Designing an antibody Fv against a chalcone isomerase domain protein

The target was a chalcone isomerase domain-containing protein from Pseudoalteromonas, or possibly one domain of it. The site combined a hydrophobic patch with a charged loop and helix.

Target sequence: MQRVIFAFLMLLFSTQGFASTSTLVNQFIENPQQVGKTSRMTYLFWDVYDASLYAPQGVYSQDQPFVLALRYLRELDGKEIAKRSLKEIEKQGFTNSSQGERWLAEMEKIFPNVSKGTMLFGVRTPGGTTQFYQDKKLIGEVKDSEFTTRFFNIWLGEKTSEPAMRAELLGLK

Starting Fv: VH: QVQLVQSGAEVKKPGASVKVSCKAFGYTPRNDYIHWVRQAPGQGLEWVGWIGPGSGETRYAQKFQGRVTMTRDTSISTAYMELSRLRSDDTAVYYCARLRLDADEYTFSWGQGTMVTVSS VL: DIQMTQSPSSVSASVGDRVTIACQASQYIKDALNWYQQRPGKAPQLLIYAASNLSSGVPSRFSGSGSGTDFTLTINSLQPEDFATYYCQQLKSLPLTFGGGTKLEIK

Structure prediction before any mutation:
């Protein structure tokens, strides 16, 4: 009885190890298709994550639902991910430091420490909020439309610090 | 400012091993890499490898694979590089350097170097 | 492995001169390039990180430029303390590799 249960659980774990990004995003938006290409974020010698953008029918619009999927390639502290995110928002012209501090605190509360293979999803909801998932688990939500716009503009905005990545994510080449 | 202090000079015979220590005052194991770079007399800089933050993952340049081991003792903020089966062309100054993982900026802080002389 | 080709291998210049040092990567490295100064008998010190960012405490007469495969270190108004060897290093992929060095001699 118990040995059969353990073997069955190991098979279920192995099956879950085959779950692809596209399989997981089906839970977050309707009819998801990848908009462009998977793009790798690098910083110095670090391969940091692979990013992919999904939208209904593969058609991205800033004011419609979409999912940004990140598969991390190395260990990072969640608090450092939050600090980098605010810094990237500020690079695009955001100057309200008191609001920035509130957003940083929310992100620090939500963002986990990551390791190689960690899957994080940022979901732009129909209501214009940001939901964060680790695999299938909702780990937090920021109910702030300005945050939602500025956060996803880290990758998708015209003033992104990573214009080649933006072009790949959006299929603009 | 982080200060890195290395162990003293070593003289070794071919075939021996050497273990160089690097005490990194202000070292943060969660965020910092300790990497090792060597410089043969009158020559340029050559990367040997590193020990990374968190779990302490190591990566070595291919030419040292199988002869080098990098370790650390985080309780005393000390990193080690051990090079085995020494050859005369391993004669060099060995530097440790800290690469800080930082959202704002990054820096390399270098130790003073350890001369390792391999002679018969 | 990404090879870094640095030129010239040496240069002689006078105090007050402008000196440029070139560094070329064998593959695209975006801006993942550092510049180091090494004075005789001393450890290297970081001058420039990520191609163009001046490290803390480095005089403003130093600057870095370039992206992709071609990079330049510039020293404006050379000073006596700038007598040193300069190295570039790519940080895009392992193994981390250095240029061969440029020895700057001051007349």
């Amino acid at each position: 009885m118990q040995r059969v249960i353990f073997a069955f659980l190991m098979l279920l774990f192995s099956t879950q190890g085959f779950a692809s990004t596209s399989t997981l995003v089906n839970q977050f938006i309707e009819n998801p298709q990848q908009v462009g290409k998977t793009s790798r974020m690098t910083y110095l010698f670090w391969d940091v994550y692979d990013a992919s953008l999904y939208a209904p029918q593969g058609v991205y619009s800033q004011d419609q639902p979409f999912v940004l999927a990140l598969r991390y390639l190395r260990e990072l502290d969640g608090k450092e991910i939050a600090k980098r995110s605010l810094k990237e928002i500020e690079k695009q012209g955001f100057t309200n430091s008191s609001q920035g501090e509130r957003w940083l605190a929310e992100m620090e509360k939500i963002f986990p420490n990551v390791s190689k293979g960690t899957m994080l999803f940022g979901v732009r909801t129909p209501g214009g909020t940001t939901q964060f998932y680790q695999d299938k688990k909702l780990i937090g939500e920021v109910k702030d439309s300005e945050f939602t716009t500025r956060f996803f503009n880290i990758w998708l905005g015209e003033k992104t610090s990573e214009p080649a990545m933006r072009a790949e994510l959006l299929g603009l080449k | 400012q982080v200060q890195l202090v290395q162990s003293g000079a070593e003289v070794k015979k071919p075939g021996a091993s050497v273990k160089v220590s690097c005490k990194a005052f202000g070292y943060t194991p969660r965020n910092d890499y300790i990497h090792w770079v060597r410089q043969a007399p009158g020559q340029g800089l050559e990367w040997v490898g590193w020990i990374g933050p968190g779990s302490g993952e190591t990566r070595y340049a291919q030419k040292f694979q199988g002869r080098v081991t990098m370790t650390r003792d985080t309780s005393i903020s000390t990193a080690y590089m051990e090079l085995s089966r020494l050859r005369s062309d391993d004669t060099a100054v060995y530097y440790c350097a800290r690469l800080r993982l930082d959202a704002d900026e990054y820096t390399f802080s270098w130790g003073q170097g350890t001369m390792v002389t391999v002679s018969s | 492995d990404i090879q870094m080709t640095q030129s010239p291998s040496s240069v002689s210049a006078s105090v007050g001169d402008r000196v440029t040092i070139a560094c070329q990567a064998s593959q695209y490295i975006k801006d993942a390039l550092n510049w180091y100064q090494q004075r005789p008998g001393k450890a290297p010190q970081l001058l420039i990180y990520a191609a163009s960012n001046l490290s803390s405490g480095v005089p403003s007469r130093f600057s870095g430029s370039g992206s992709g495969t071609d990079f330049t270190l510039t020293i404006n108004s050379l000073q006596p303390e700038d007598f040193a060897t300069y190295y570039c290093q790519q940080l895009k992929s392992l193994p981390l590799t250095f240029g061969g060095g440029t020895k700057l001699e001051i007349k």

The patch comprised target Y43, L44, F45 and W46, while the charged region ran from target R74 to K87. Numbering is sequential along each chain. All structures and binding changes described here were computed, not measured. Each variant was made from, and compared with, the best design so far, called the reference.

The first variant combined light L91V and L96K. Both leucines lay against target F45, and light L91 also touched target L44 and shared a backbone hydrogen bond with F45. Predicted binding was weaker, so the starting design remained the reference. No reliable pose emerged, but a shorter side chain and a new charge may have suited this greasy patch poorly.

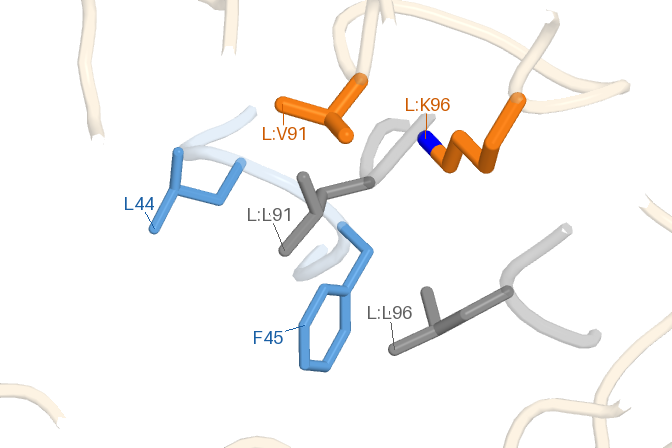
Light L91V and L96K beside target L44 and F45, with old side chains gray, new ones orange and target residues blue. In every panel, a dashed line is a polar contact in that particular model; the discussion ignores those that don't recur across predictions.

Light K30V replaced a lysine that formed a salt bridge with target E162 and a hydrogen bond to the backbone of target T42. The change was computed to be unfavorable and was dropped. Its pose was uncertain, though valine's inability to make either interaction offered a plausible reason.

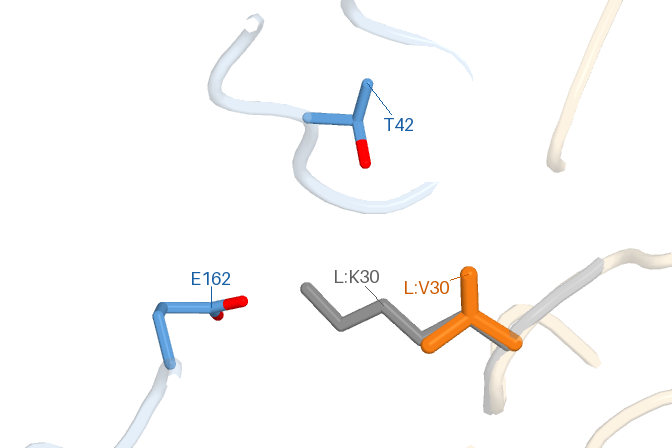
Light K30V laid onto the earlier pose, with target T42 and E162.

Heavy Y33N removed a ring that rested on target F45 and W46 and hydrogen-bonded to the latter. Predicted binding was stronger, and this became the reference. The asparagine still touched target W46, while light L94 gained contact with target F45. A smaller residue may have let the patch settle better between the two chains.

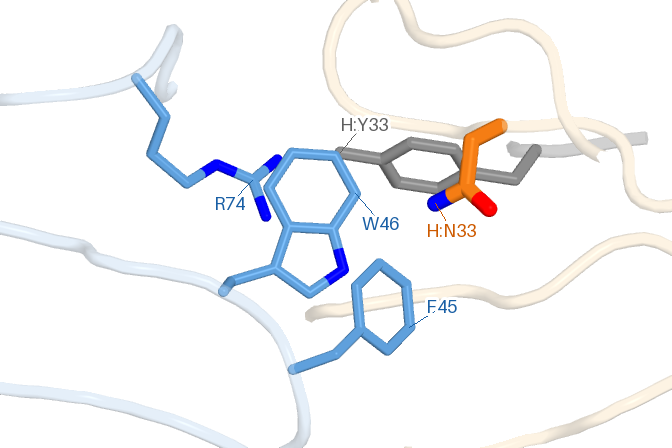
Heavy Y33N with target F45, W46 and R74.

Next came heavy P29Q, heavy L101N and light S93Y. The proline had no consistent partner, the leucine lay against target Y43 and W46, and the serine grazed target F45. Predicted binding was about the same, and none was kept. The glutamine hydrogen-bonded to target E80, the asparagine retained only target W46, and the tyrosine stayed peripheral. A gain and a loss may have cancelled.

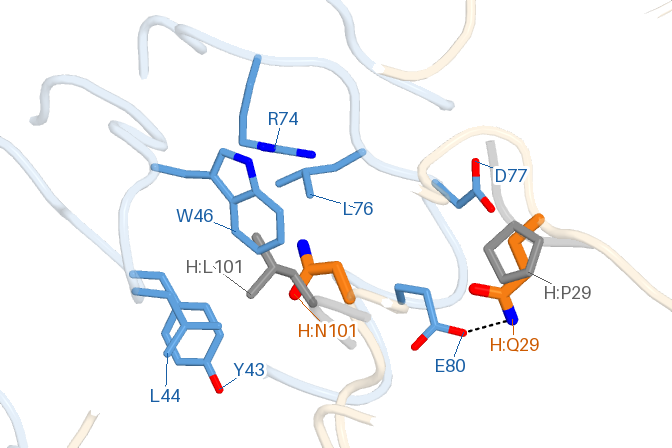
Heavy L101N and P29Q with target residues including Y43, W46 and E80.

Heavy N33Y was paired with heavy G54L, where the asparagine had touched target W46 and the glycine had brushed target E75. With predicted binding essentially unchanged, the reference stood. The restored tyrosine now met target R74 and the E75 backbone, and the leucine reached target E75 and N113. Packing lost between heavy A103 and target R84, and between light L91 and target L44, perhaps offset these gains.

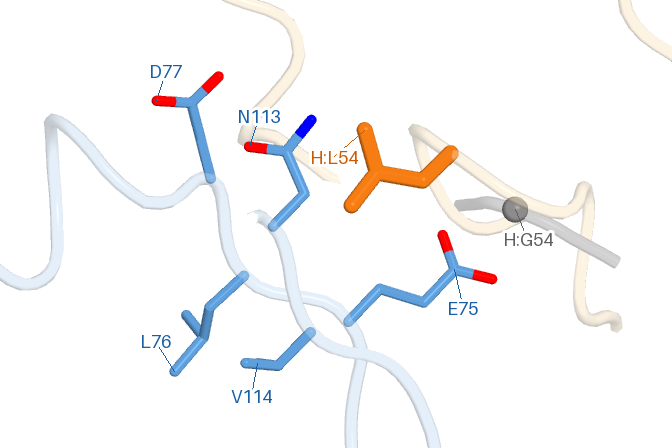
Heavy G54L with target residues including E75 and N113.

Heavy G54Y alone replaced that same glycine at the edge of target E75. It was computed to be favorable and was carried forward. The tyrosine itself hardly touched E75, but heavy Y27 gained a hydrogen bond to target D77, and heavy R30 settled against target L76 and D77. The benefit was probably indirect, through the positioning of the neighboring loop.

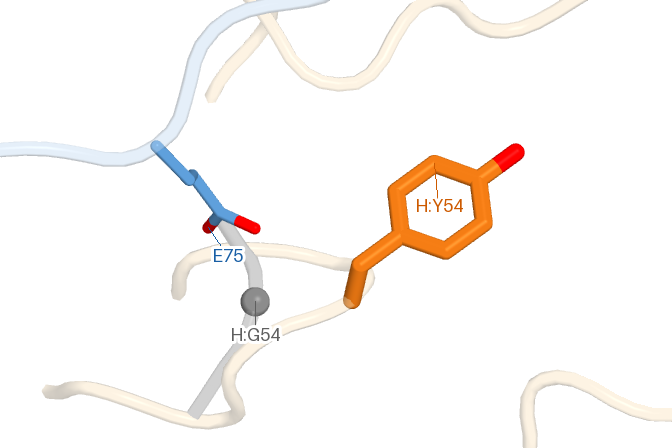
Heavy G54Y with target E75.

Heavy P29K and light S93R changed a proline that now rested on target D77 and a serine that skimmed target F45. The pair gave stronger predicted binding and entered the reference. The lysine formed a salt bridge with target E80, although it sat near the like-charged target K83 and heavy Y27 lost its hydrogen bond. The arginine remained marginal. The salt bridge was the likeliest explanation, but neither change was tested alone.

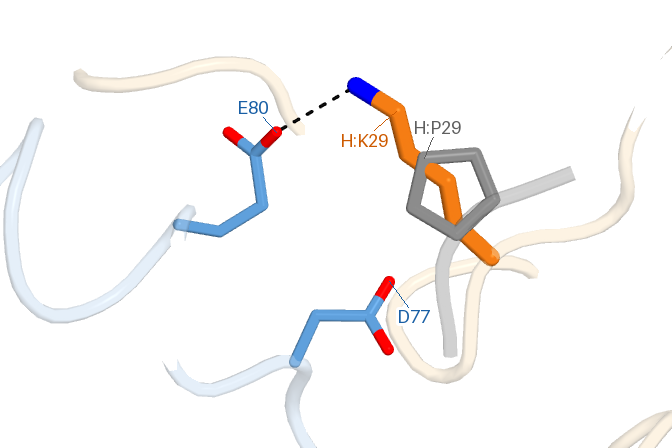
Heavy P29K with target D77 and E80.

Heavy S55Y enlarged a serine that hydrogen-bonded to target E75 through both backbone and side chain. Predicted binding weakened, so serine stayed. The tyrosine lay against E75 and still hydrogen-bonded to it, but the backbone bond disappeared, and heavy R30 lost contacts with target R74, E75 and L76. The ring may have disturbed the fit along this loop.

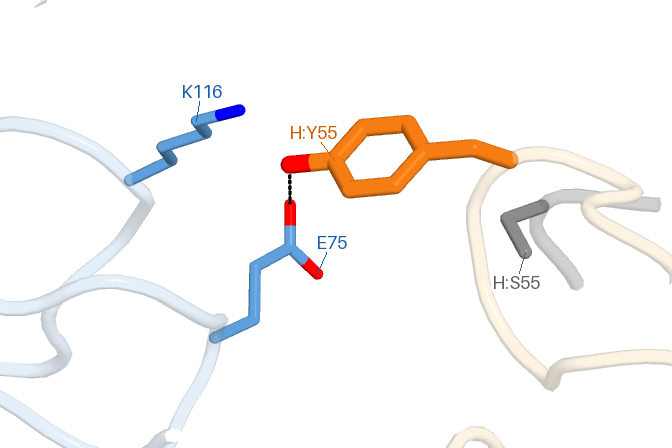
Heavy S55Y with target E75 and K116, the old binder laid onto the new pose.

Heavy N31W replaced an asparagine that touched target L76 and E80 and made hydrogen bonds with target R74 and D77. This was computed to be strongly unfavorable and was discarded. Tryptophan kept only the contact with L76, suggesting that it was too bulky for this closely fitted polar spot.

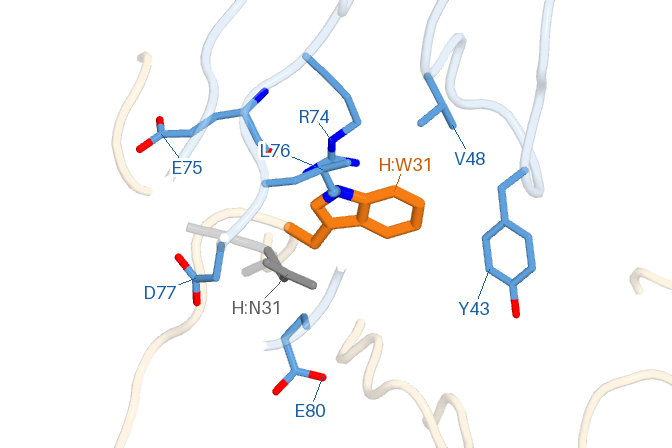
Heavy N31W with target residues including R74, L76, D77 and E80.

Heavy Y106N took an aromatic ring away from target Y43 and L44. It made little difference to predicted binding and was not adopted. The asparagine only grazed Y43, so the lost packing apparently mattered less than the contacts suggested.

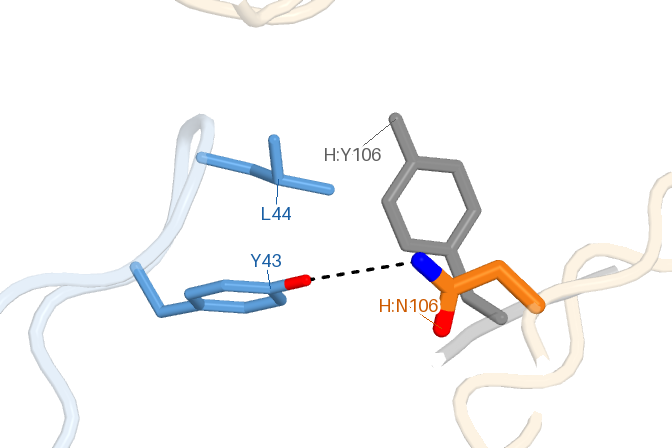
Heavy Y106N with target Y43 and L44.

Heavy R30Y changed an arginine that lay along target E75, L76, D77 and N113, formed a salt bridge with D77, and made backbone hydrogen bonds to target R74 and D77. Predicted binding was far weaker, and the reference held. Tyrosine preserved the packing but none of those polar bonds, while heavy K29 lost its salt bridge and heavy N31 its bond to target R74. Packing alone seemed insufficient here.

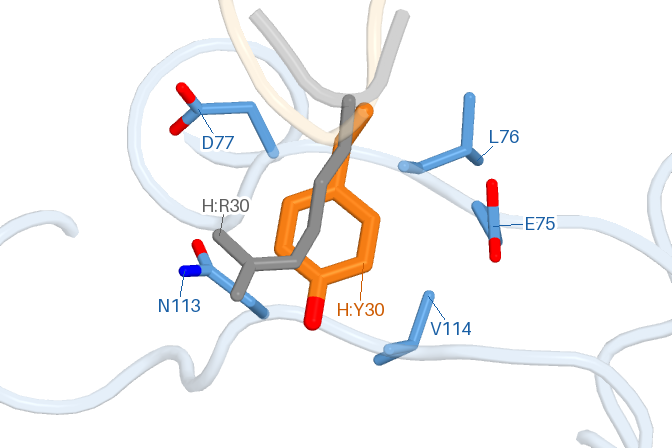
Heavy R30Y with target residues including E75, L76, D77 and N113.

Heavy R30K exchanged the same arginine, the partner of target D77, for another positive residue. The exchange was computed to be highly unfavorable, and arginine was retained. Lysine scarcely reached D77, and heavy N31 lost contacts with target R74, D77 and E80. Beyond charge, arginine's reach and broad hydrogen-bonding group probably helped hold the loop in place.

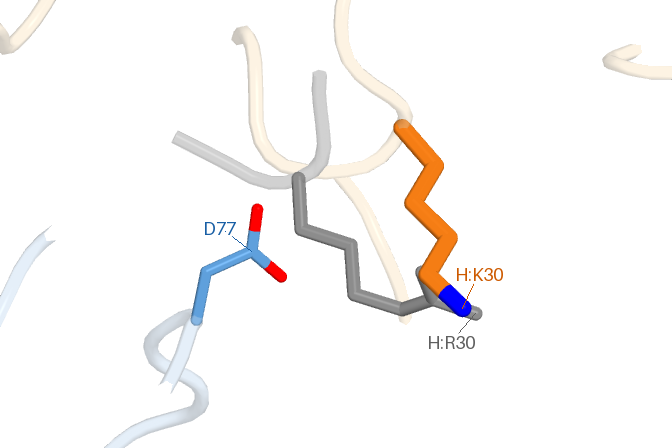
Heavy R30K with target D77, the old binder laid onto the new pose.

Another variant combined heavy N31S, heavy E105G and light L94E. The asparagine had engaged target R74, L76, D77 and E80, the glutamate had no lasting contact, and the leucine lay on target F45. Predicted binding strengthened, making this the reference. The serine kept only the backbone bond to R74, the glycine brushed target Y43, and light E94 still rested on F45. Heavy R30 and S55 also lost hydrogen bonds. The contacts did not explain the gain, and no single change could be credited.

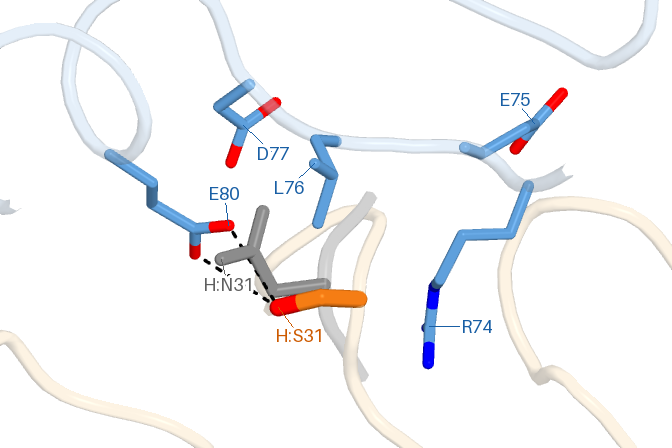
Heavy N31S with target residues including R74, D77 and E80.

Heavy F108M altered a residue with no persistent target contact. It was computed to be roughly neutral and was left out. Methionine found no steady partner either, consistent with a position outside the interface.

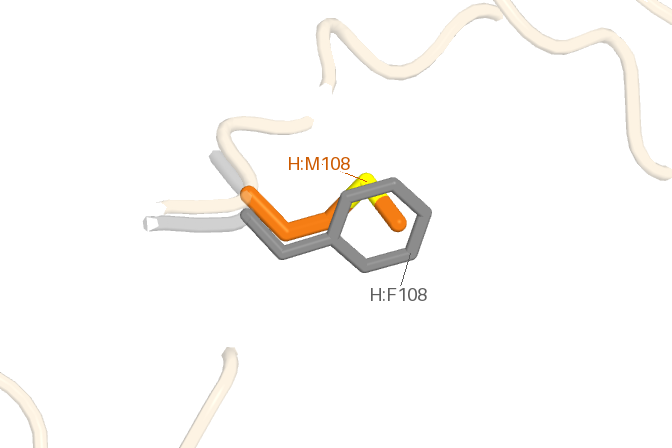
Heavy F108M, with no target residue close enough to be drawn.

Heavy N33F, heavy S55I and light L96Y came together. The asparagine had touched and hydrogen-bonded to target W46, the serine lay against target E75, and the leucine against target F45. Predicted binding was much weaker, and all were dropped. The phenylalanine met target R74 instead of W46, the isoleucine stayed on E75, and the tyrosine had no stable contact. Heavy W50 and light E94 also lost F45, suggesting that added bulk disrupted its pocket, though the changes could not be separated.

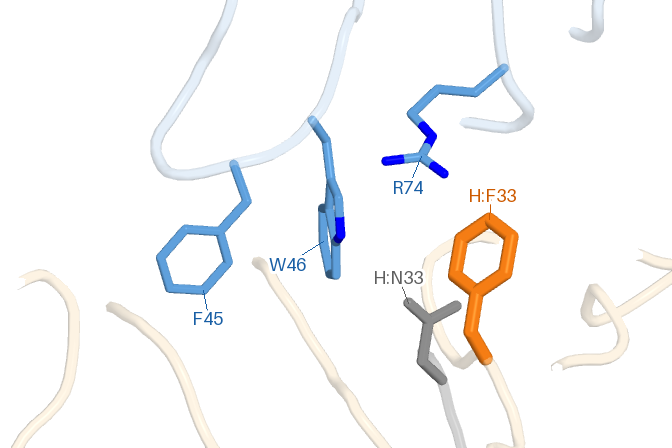
Heavy N33F with target F45, W46 and R74.

The best design overall carried heavy P29K, N31S, Y33N, G54Y and E105G, with light S93R and L94E. Its predicted binding was far stronger than that of the starting Fv, and its interface was modelled with confidence.

Final Fv: VH: QVQLVQSGAEVKKPGASVKVSCKAFGYTKRSDNIHWVRQAPGQGLEWVGWIGPYSGETRYAQKFQGRVTMTRDTSISTAYMELSRLRSDDTAVYYCARLRLDADGYTFSWGQGTMVTVSS VL: DIQMTQSPSSVSASVGDRVTIACQASQYIKDALNWYQQRPGKAPQLLIYAASNLSSGVPSRFSGSGSGTDFTLTINSLQPEDFATYYCQQLKREPLTFGGGTKLEIK

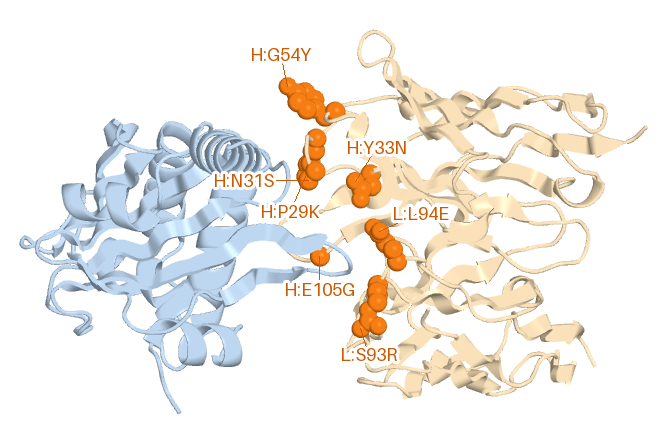
The final complex, with the target pale blue, the binder pale orange and side chains that differ from the start as orange spheres.

Taken together, the predictions favored a binder that enclosed the hydrophobic patch and complemented the charges beside it. Target F45 sat among heavy H35, W50 and L99 and light E94 and L96, with a backbone hydrogen bond to light L91. Target W46 met heavy L99 and L101 and the compact, polar heavy N33, which was preferred over tyrosine when tested alone. The charged region most clearly called for arginine at heavy 30, facing target D77. Heavy K29 paired with target E80 and heavy D104 with target K87, while the backbone of heavy A103 bonded to target R84.

The predictions also favored small polar residues at heavy 31 and 55, tyrosine at heavy 54, and lysine over valine at light 30. They argued against large aromatics at heavy 31 and 55 and against replacing heavy R30, even with lysine. Keeping the leucines at light 91 and 96 also looked preferable, although that evidence came only from combined changes.